# Designing a minibinder against the ribonuclease P protein

The target is the ribonuclease P protein component from Bacilli.

Target sequence: MKNEHRLKKNEDFQYVFQHGYSVANRQFVLYQVKKEDQQDIRIGLSVSKKLGNAVVRNRVKRLMKEALRPQTESLYQNRDVVIIARKPVTEMSLTEMEKSLQHVLKVAKLFHR

Starting binder sequence: MSKKESKVVKKLAKRTLELDKELKEFLKKHKLSMDDYINLMLDFQNVVDALKEIEKADEKTFEKKVKEFEKAYKKFLKDMEKVLKKLEKKR

Folding the sequences together gives this model.
């Protein structure tokens, strides 16, 4: 996932949590908010300390980035999105993560077709 | 689903909607750590998931699923209370 598509500031995450709405599957919770004048989607990744130590959390984040990279151009670009990993994610392969992320993005109606 | 069970589901759905509103107001009112935000959001999602499991439950599992909902609901409230106490201690 390209750096320009990353939501990074805590205040931007908090805005999405406070003003957005969510959907979920077993592996992810996804919050989104519409950003009328935004050119490029921004995606924040959240991995709670309860999921594991820093090594586990960094692996999950890295795999989520890789899984999301091929999808970002296919999404509506006028959005800020936060994706929260749930406990089952720690045991997932890249392939499994790709399928689950595609599913939650579809449930969120984020694909631009 | 019986009429009795349908009334229970409706009541629990209303409680869940009220809980969502309370969570959003809590998040607007207070500056939480990012980890506290994430954990409250995940706890709330567990309440929503538990409600959906009740809606899908058959006659044999309905009461078990209601108990699981109440457990998730209590956990969310307990974790929200813990966060509130942390904020008050900073005073």
């Amino acid at each position: 996932m390209k750096n320009e598509h990353r939501l990074k500031k805590n205040e931007d995450f908090q805005y999405v949590f406070q003003h957005g709405y969510s959907v979920a599957n077993r592996q992810f919770v996804l919050y989104q908010v519409k950003k009328e004048d935004q050119q490029d989607i921004r995606i924040g990744l959240s991995v709670s300390k309860k999921l594991g130590n820093a090594v586990v959390r960094n692996r999950v984040k890295r795999l989520m980035k890789e899984a999301l990279r091929p999808q970002t151009e296919s999404l509506y670009q006028n959005r800020d999105v936060v994706i929260i990993a749930r406990k089952p994610v720690t045991e997932m392969s890249l392939t499994e993560m790709e399928k689950s992320l595609q599913h939650v993005l579809k449930v969120a109606k984020l694909f631009h077709r | 689903m019986s009429k009795k069970e349908s009334k229970v589901v409706k009541k629990l759905a209303k409680r869940t909607l009220e809980l969502d509103k309370e969570l959003k107001e809590f998040l607007k009112k207070h500056k939480l750590s990012m980890d506290d935000y994430i954990n409250l959001m995940l706890d709330f999602q567990n309440v929503v998931d538990a409600l959906k499991e009740i809606e899908k439950a058959d006659e044999k599992t309905f009461e078990k699923k209601v108990k699981e909902f109440e457990k998730a609901y209590k956990k969310f409230l307990k974790d929200m209370e813990k966060v509130l106490k942390k904020l008050e201690k900073k005073r």

Every structure and binding outcome here is a computed prediction, with no experimental measurement behind it.

## The binder's first and second helices

What effect does Lys28His have on binding? Predicted binding is essentially unaltered, so the starting design remains the baseline, the best design so far. In the binder's first helix, Lys28 only grazes target Gln18 and His19, and histidine grazes just Gln18. The position probably contributes little.

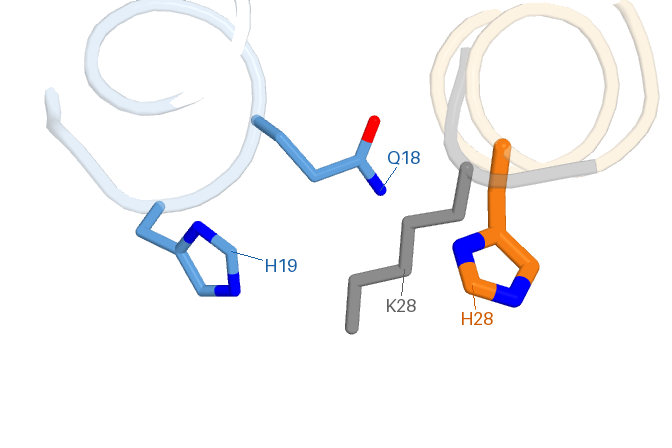
Lys28His near target Gln18 and His19, with the old side chain in gray, the new one in orange and target residues in blue. These views use one predicted model apiece and draw its polar contacts as dashes; the text follows the consensus of the predictions, so the two can differ.

Does Asn39His/Leu42Val/Asn46Gln compromise binding? Yes, predicted binding falls sharply. All three replacements lie in the second helix. His39 hydrogen-bonds to target Lys50 instead of Ser48, the shorter Val42 hardly reaches target Ile84, and Gln46 loses the hydrogen bond to target Arg86. Any of these changes could contribute.

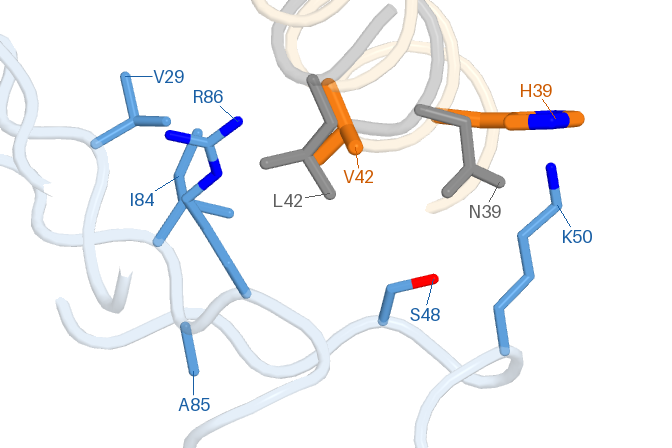
Asn39His and Leu42Val with target Ser48, Lys50, Ile84 and Arg86.

Were the binder to carry Lys28Arg/Asp35Glu/Leu42Ser, how would it fare? Likely far worse than the baseline. Arg28 stays peripheral, while Glu35 keeps its contacts with target Lys49 and adds a hydrogen bond to target Ser48. Small, polar Ser42 gives up leucine's packing against target Ile84, making it the likeliest cause.

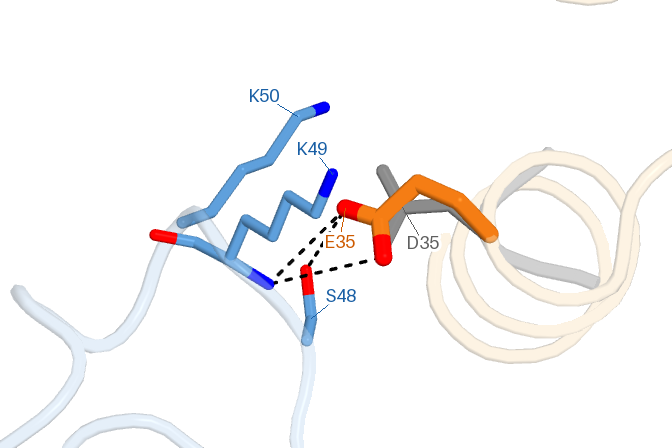
Asp35Glu beside target Ser48, Lys49 and Lys50.

Where does the Lys24Pro/Leu27Tyr/Gln45Arg variant stand? Behind the baseline in predicted binding. Pro24 loses a hydrogen bond to the backbone of target Gly20 and may strain the first helix. Tyr27 rests against target Gln18 without the former backbone hydrogen bond. Arg45 still touches target Val29 but leaves Ala24. Their separate effects are unknown.

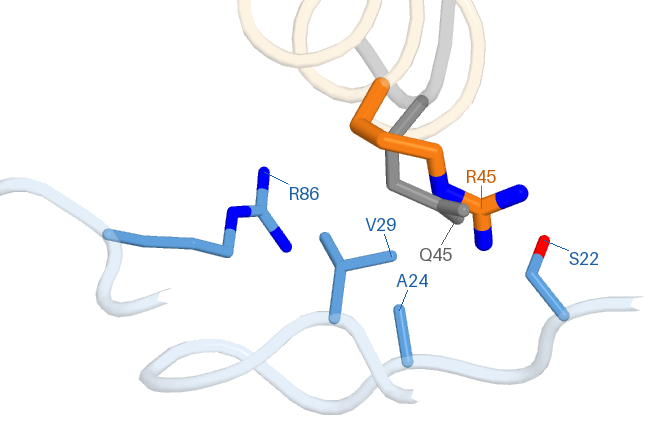
Gln45Arg with target Ser22, Ala24, Val29 and Arg86.

## Along the target's helix and strands

What is the binding outcome of Met34Leu? No meaningful shift is predicted. Near the start of the binder's second helix, Met34 lies against target Asn10, Phe13 and Phe17. Leucine loses Asn10 but still covers both aromatic rings, which appears sufficient.

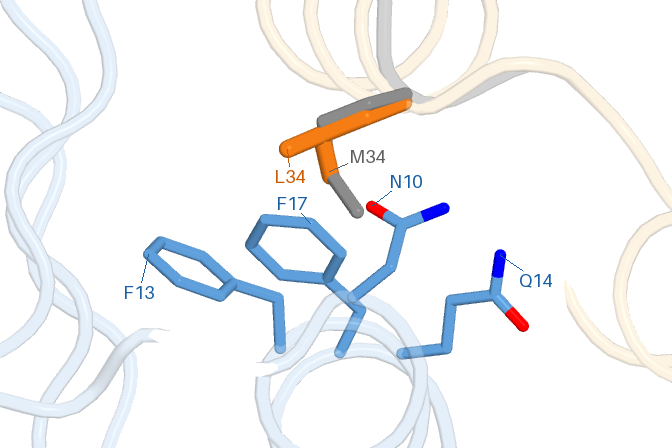
Met34Leu with target Asn10, Phe13, Gln14 and Phe17.

How does Leu27Phe/Asp35Tyr/Tyr37Trp affect binding? Predicted binding suffers badly. Phe27 preserves the backbone hydrogen bond to target Gln18. Tyr35 still touches target Lys49 but loses the hydrogen bond to its backbone, along with the negative charge. Trp37 packs against target Gln14 and Phe17 but, lacking tyrosine's hydroxyl, no longer bonds to Gln18. Lost polar contacts and added bulk may both matter.

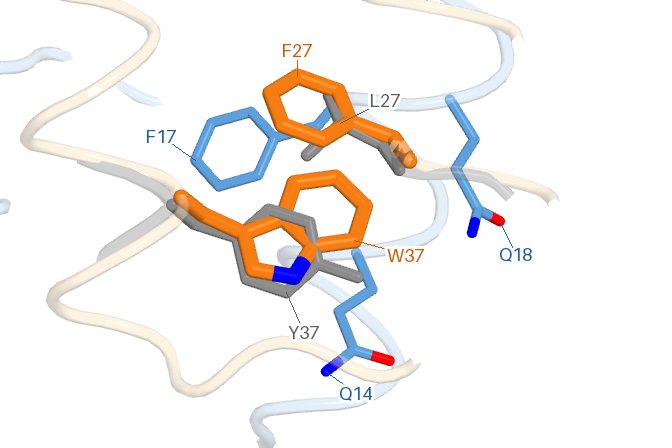
Tyr37Trp and Leu27Phe with target Gln14, Phe17 and Gln18.

Does Asp35Lys/Leu42Tyr/Gln45Phe weaken binding? Yes, the prediction is far worse, and the binder cannot be placed reliably enough to read its contacts. Lys35 might repel target Lys49, and the two new rings might crowd the surface around target Ile84, Ala24 and Val29, but these are guesses from chemistry.

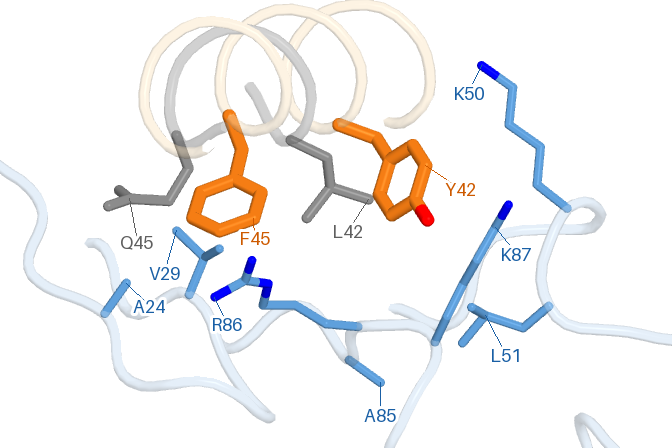
Leu42Tyr and Gln45Phe with target Ala24, Val29, Lys50 and Arg86.

How would the binder fare with Asp35Glu alone? Likely on par with the baseline. The longer acid keeps the hydrogen bond to the backbone of target Lys49 and adds one to target Ser48, without evident benefit. This tolerance strengthens the suspicion that Leu42Ser hurt the earlier variant containing Glu35.

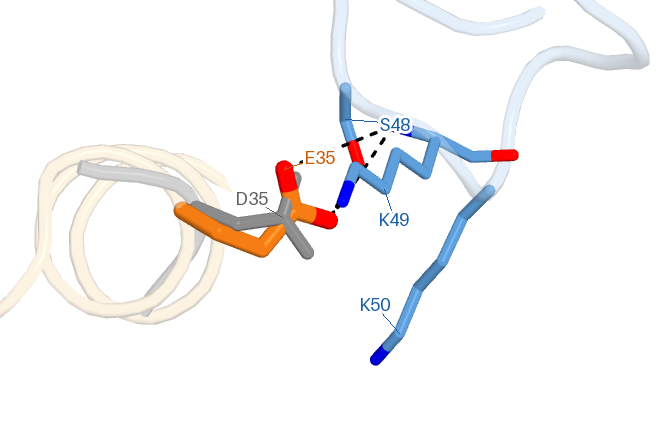
Asp35Glu with target Ser48, Lys49 and Lys50.

Where does Ile38Val stand relative to the baseline? Level with it in predicted binding. In the binder's second helix, Ile38 packs against target Ser46 and Ser48, whereas the smaller valine contacts target Phe17. One contact may be compensating for the others.

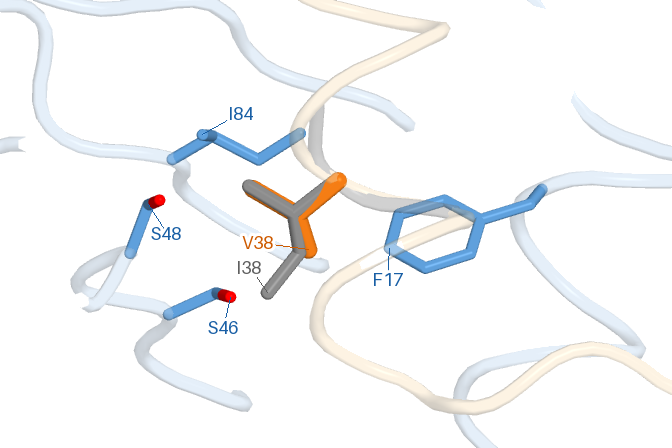
Ile38Val among target Phe17, Ser46, Ser48 and Ile84.

## Around target Arg86 and Phe17

What comes of Asp49Trp? A large reduction in predicted binding. Binder Asp49 forms a salt bridge with target Arg86, which tryptophan trades for packing against target Asn25. Binder Gln45 gains hydrogen bonds, but positions 27, 34 and 38 lose contacts. The charge pair probably helps seat the whole helix, though tryptophan's bulk could also disturb it.

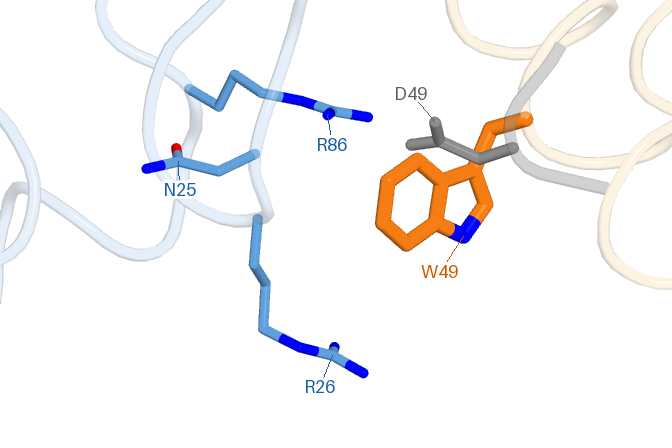
Asp49Trp with target Asn25, Arg26 and Arg86.

What effect does Asp35Tyr/Gln45Glu/Asn46Ser have? Predicted binding suffers greatly. Tyr35 leaves target Lys49 and merely brushes Lys50. Glu45 retains the packing on target Ala24 and Val29, but the binder's short Ser46 no longer hydrogen-bonds to target Arg86. Losing polar anchors at two separate places along the helix is a plausible explanation.

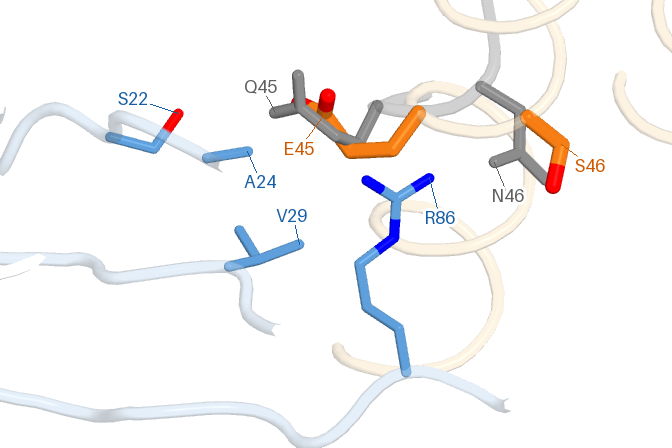
Gln45Glu and Asn46Ser with target Ser22, Ala24, Val29 and Arg86.

Does Lys24Leu/Met34Gln/Lys75Glu compromise binding? No, predicted binding is intact. Leu24 swaps the hydrogen bond to target Gly20 for packing on target Gln18, and Gln34 keeps only target Phe13. In the third helix, Glu75 removes a positive charge near target Lys50 but scarcely contacts it. These positions may be forgiving, or gains and losses may cancel.

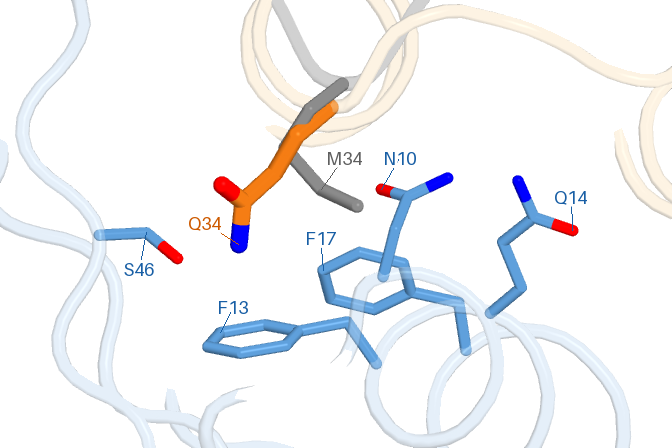
Met34Gln with target Asn10, Phe13, Gln14 and Phe17.

Were the binder to carry Gln45Met, how would it fare? Likely worse than the baseline. Methionine packs against target Ala24 and Val29 just as glutamine does, so the contacts do not explain the loss. Glutamine's polar amide may suit these surroundings better.

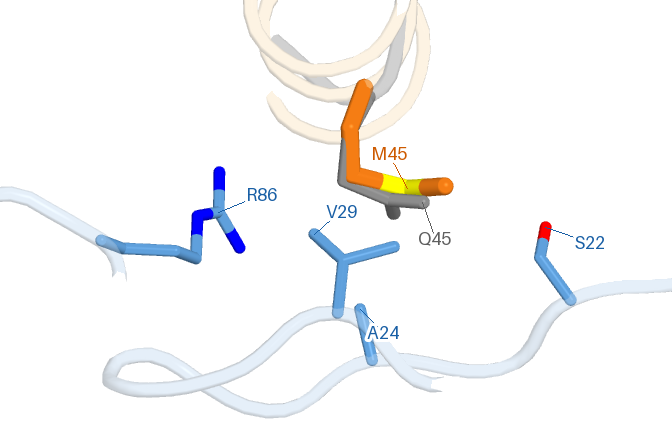
Gln45Met with target Ser22, Ala24, Val29 and Arg86.

Where does Leu32Gln/Asp35Asn/Ile38Trp stand? Behind the baseline, by prediction. In the binder's loop, Gln32 loses a faint contact with target Gln14. Asn35 keeps the contacts with target Lys49 but drops the charge. Trp38 spreads across target Phe13, Phe17, Ser46, Ser48, Val82 and Ile84 and hydrogen-bonds to Ser46, while binder Tyr37 loses its bond to target Gln18. Broader contact does not ensure a better design, although tryptophan cannot be singled out as the cause.

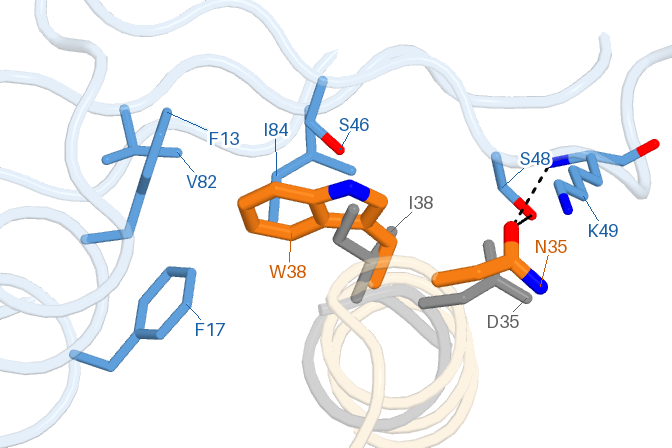
Ile38Trp and Asp35Asn with target Phe13, Phe17, Ser46, Ser48, Lys49 and Ile84.

## The middle of the interface and the flanking loops

What is the binding outcome of Met41Ile? A predicted improvement, and this variant becomes the baseline. Midway along the second helix, Met41 packs against target Phe17, Tyr31 and Ile84. Isoleucine keeps all three and adds target Val29, suggesting that a branched, less flexible side chain fits this hydrophobic patch better. Elsewhere, binder His30 gains a backbone hydrogen bond to target Gln18, while Tyr37 loses its bond to Gln18 and Asp35 its bond to the backbone of target Lys49.

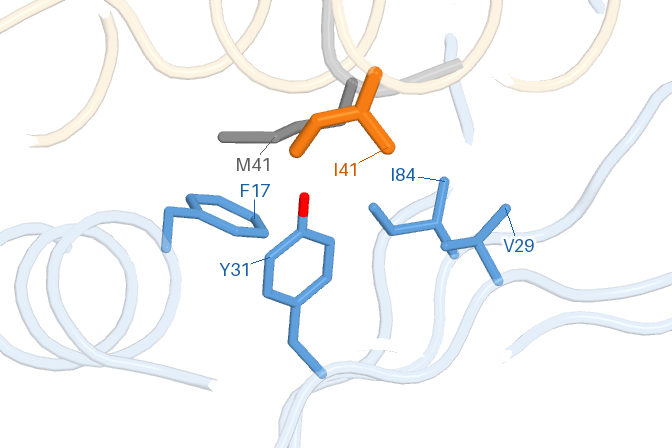
Met41Ile with target Phe17, Val29, Tyr31 and Ile84.

How does adding Lys31Pro affect binding? Predicted binding suffers, so Lys31 stays. Both side chains only skim target Gln14 from the binder's loop. However, His30 loses its backbone bond to target Gln18, and Ile41 its contact with target Val29. Proline's constrained backbone may reshape the loop and shift the neighbouring helix.

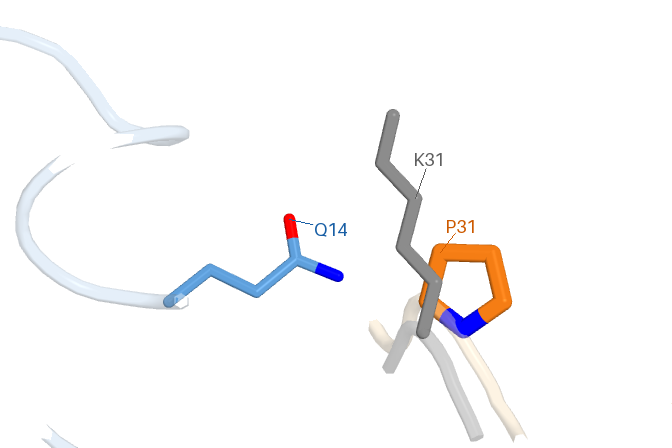
Lys31Pro beside target Gln14.

Does Asp35Glu/Ile38Leu/Asn39Thr compromise binding? It does not; predicted binding strengthens, and all three replacements are kept. In place of Asp35's salt bridge to target Lys49, Glu35 packs against target Ser48 and Lys49 and hydrogen-bonds to Ser48 and the Lys49 backbone. Leu38 retains target Ser46 and Ser48 and adds Ile84. Thr39 bonds to target Lys50 instead of Ser48. Since Asp35Glu alone was neutral in the starting design, the gain may come from its partners or from how they fit together.

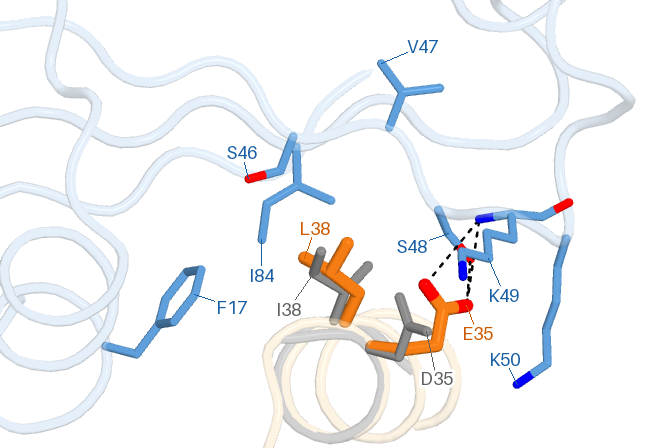
Ile38Leu and Asp35Glu with target Ser46, Ser48, Lys49, Lys50 and Ile84.

## What this target wants from a binder

The best design overall carries Asp35Glu/Ile38Leu/Asn39Thr/Met41Ile. Its interface is modelled with confidence, and it is predicted to bind far better than the starting design.

Final binder sequence: MSKKESKVVKKLAKRTLELDKELKEFLKKHKLSMEDYLTLILDFQNVVDALKEIEKADEKTFEKKVKEFEKAYKKFLKDMEKVLKKLEKKR

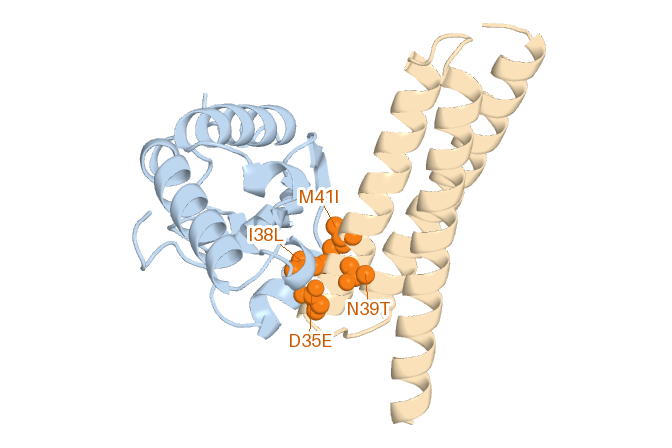
The final complex, with the target in pale blue, the binder in pale orange and side chains that differ from the start as orange spheres.

The binder's second helix carries most of the interface. At its centre, the predictions favor medium-sized aliphatic side chains: Ile41 on target Phe17, Val29, Tyr31 and Ile84, with Leu38 and Leu42 also against Ile84. Nearby, Tyr37 covers target Gln14 and Phe17, and position 34 accepts methionine or leucine against target Phe13.

On either side, the predictions favor polar and acidic partners for the target's basic loops. Binder Glu35 and Thr39 meet target Ser48, Lys49 and Lys50. Binder Asn46 and Asp49 hold target Arg86, Glu53 pairs with target Arg26, and position 45 does best as glutamine.

The predictions argue against tryptophan at binder position 49, methionine at 45 and proline at 31. They also discourage replacing Leu42 or Asn46 and removing the acid at 35, though those changes were only tried in combination.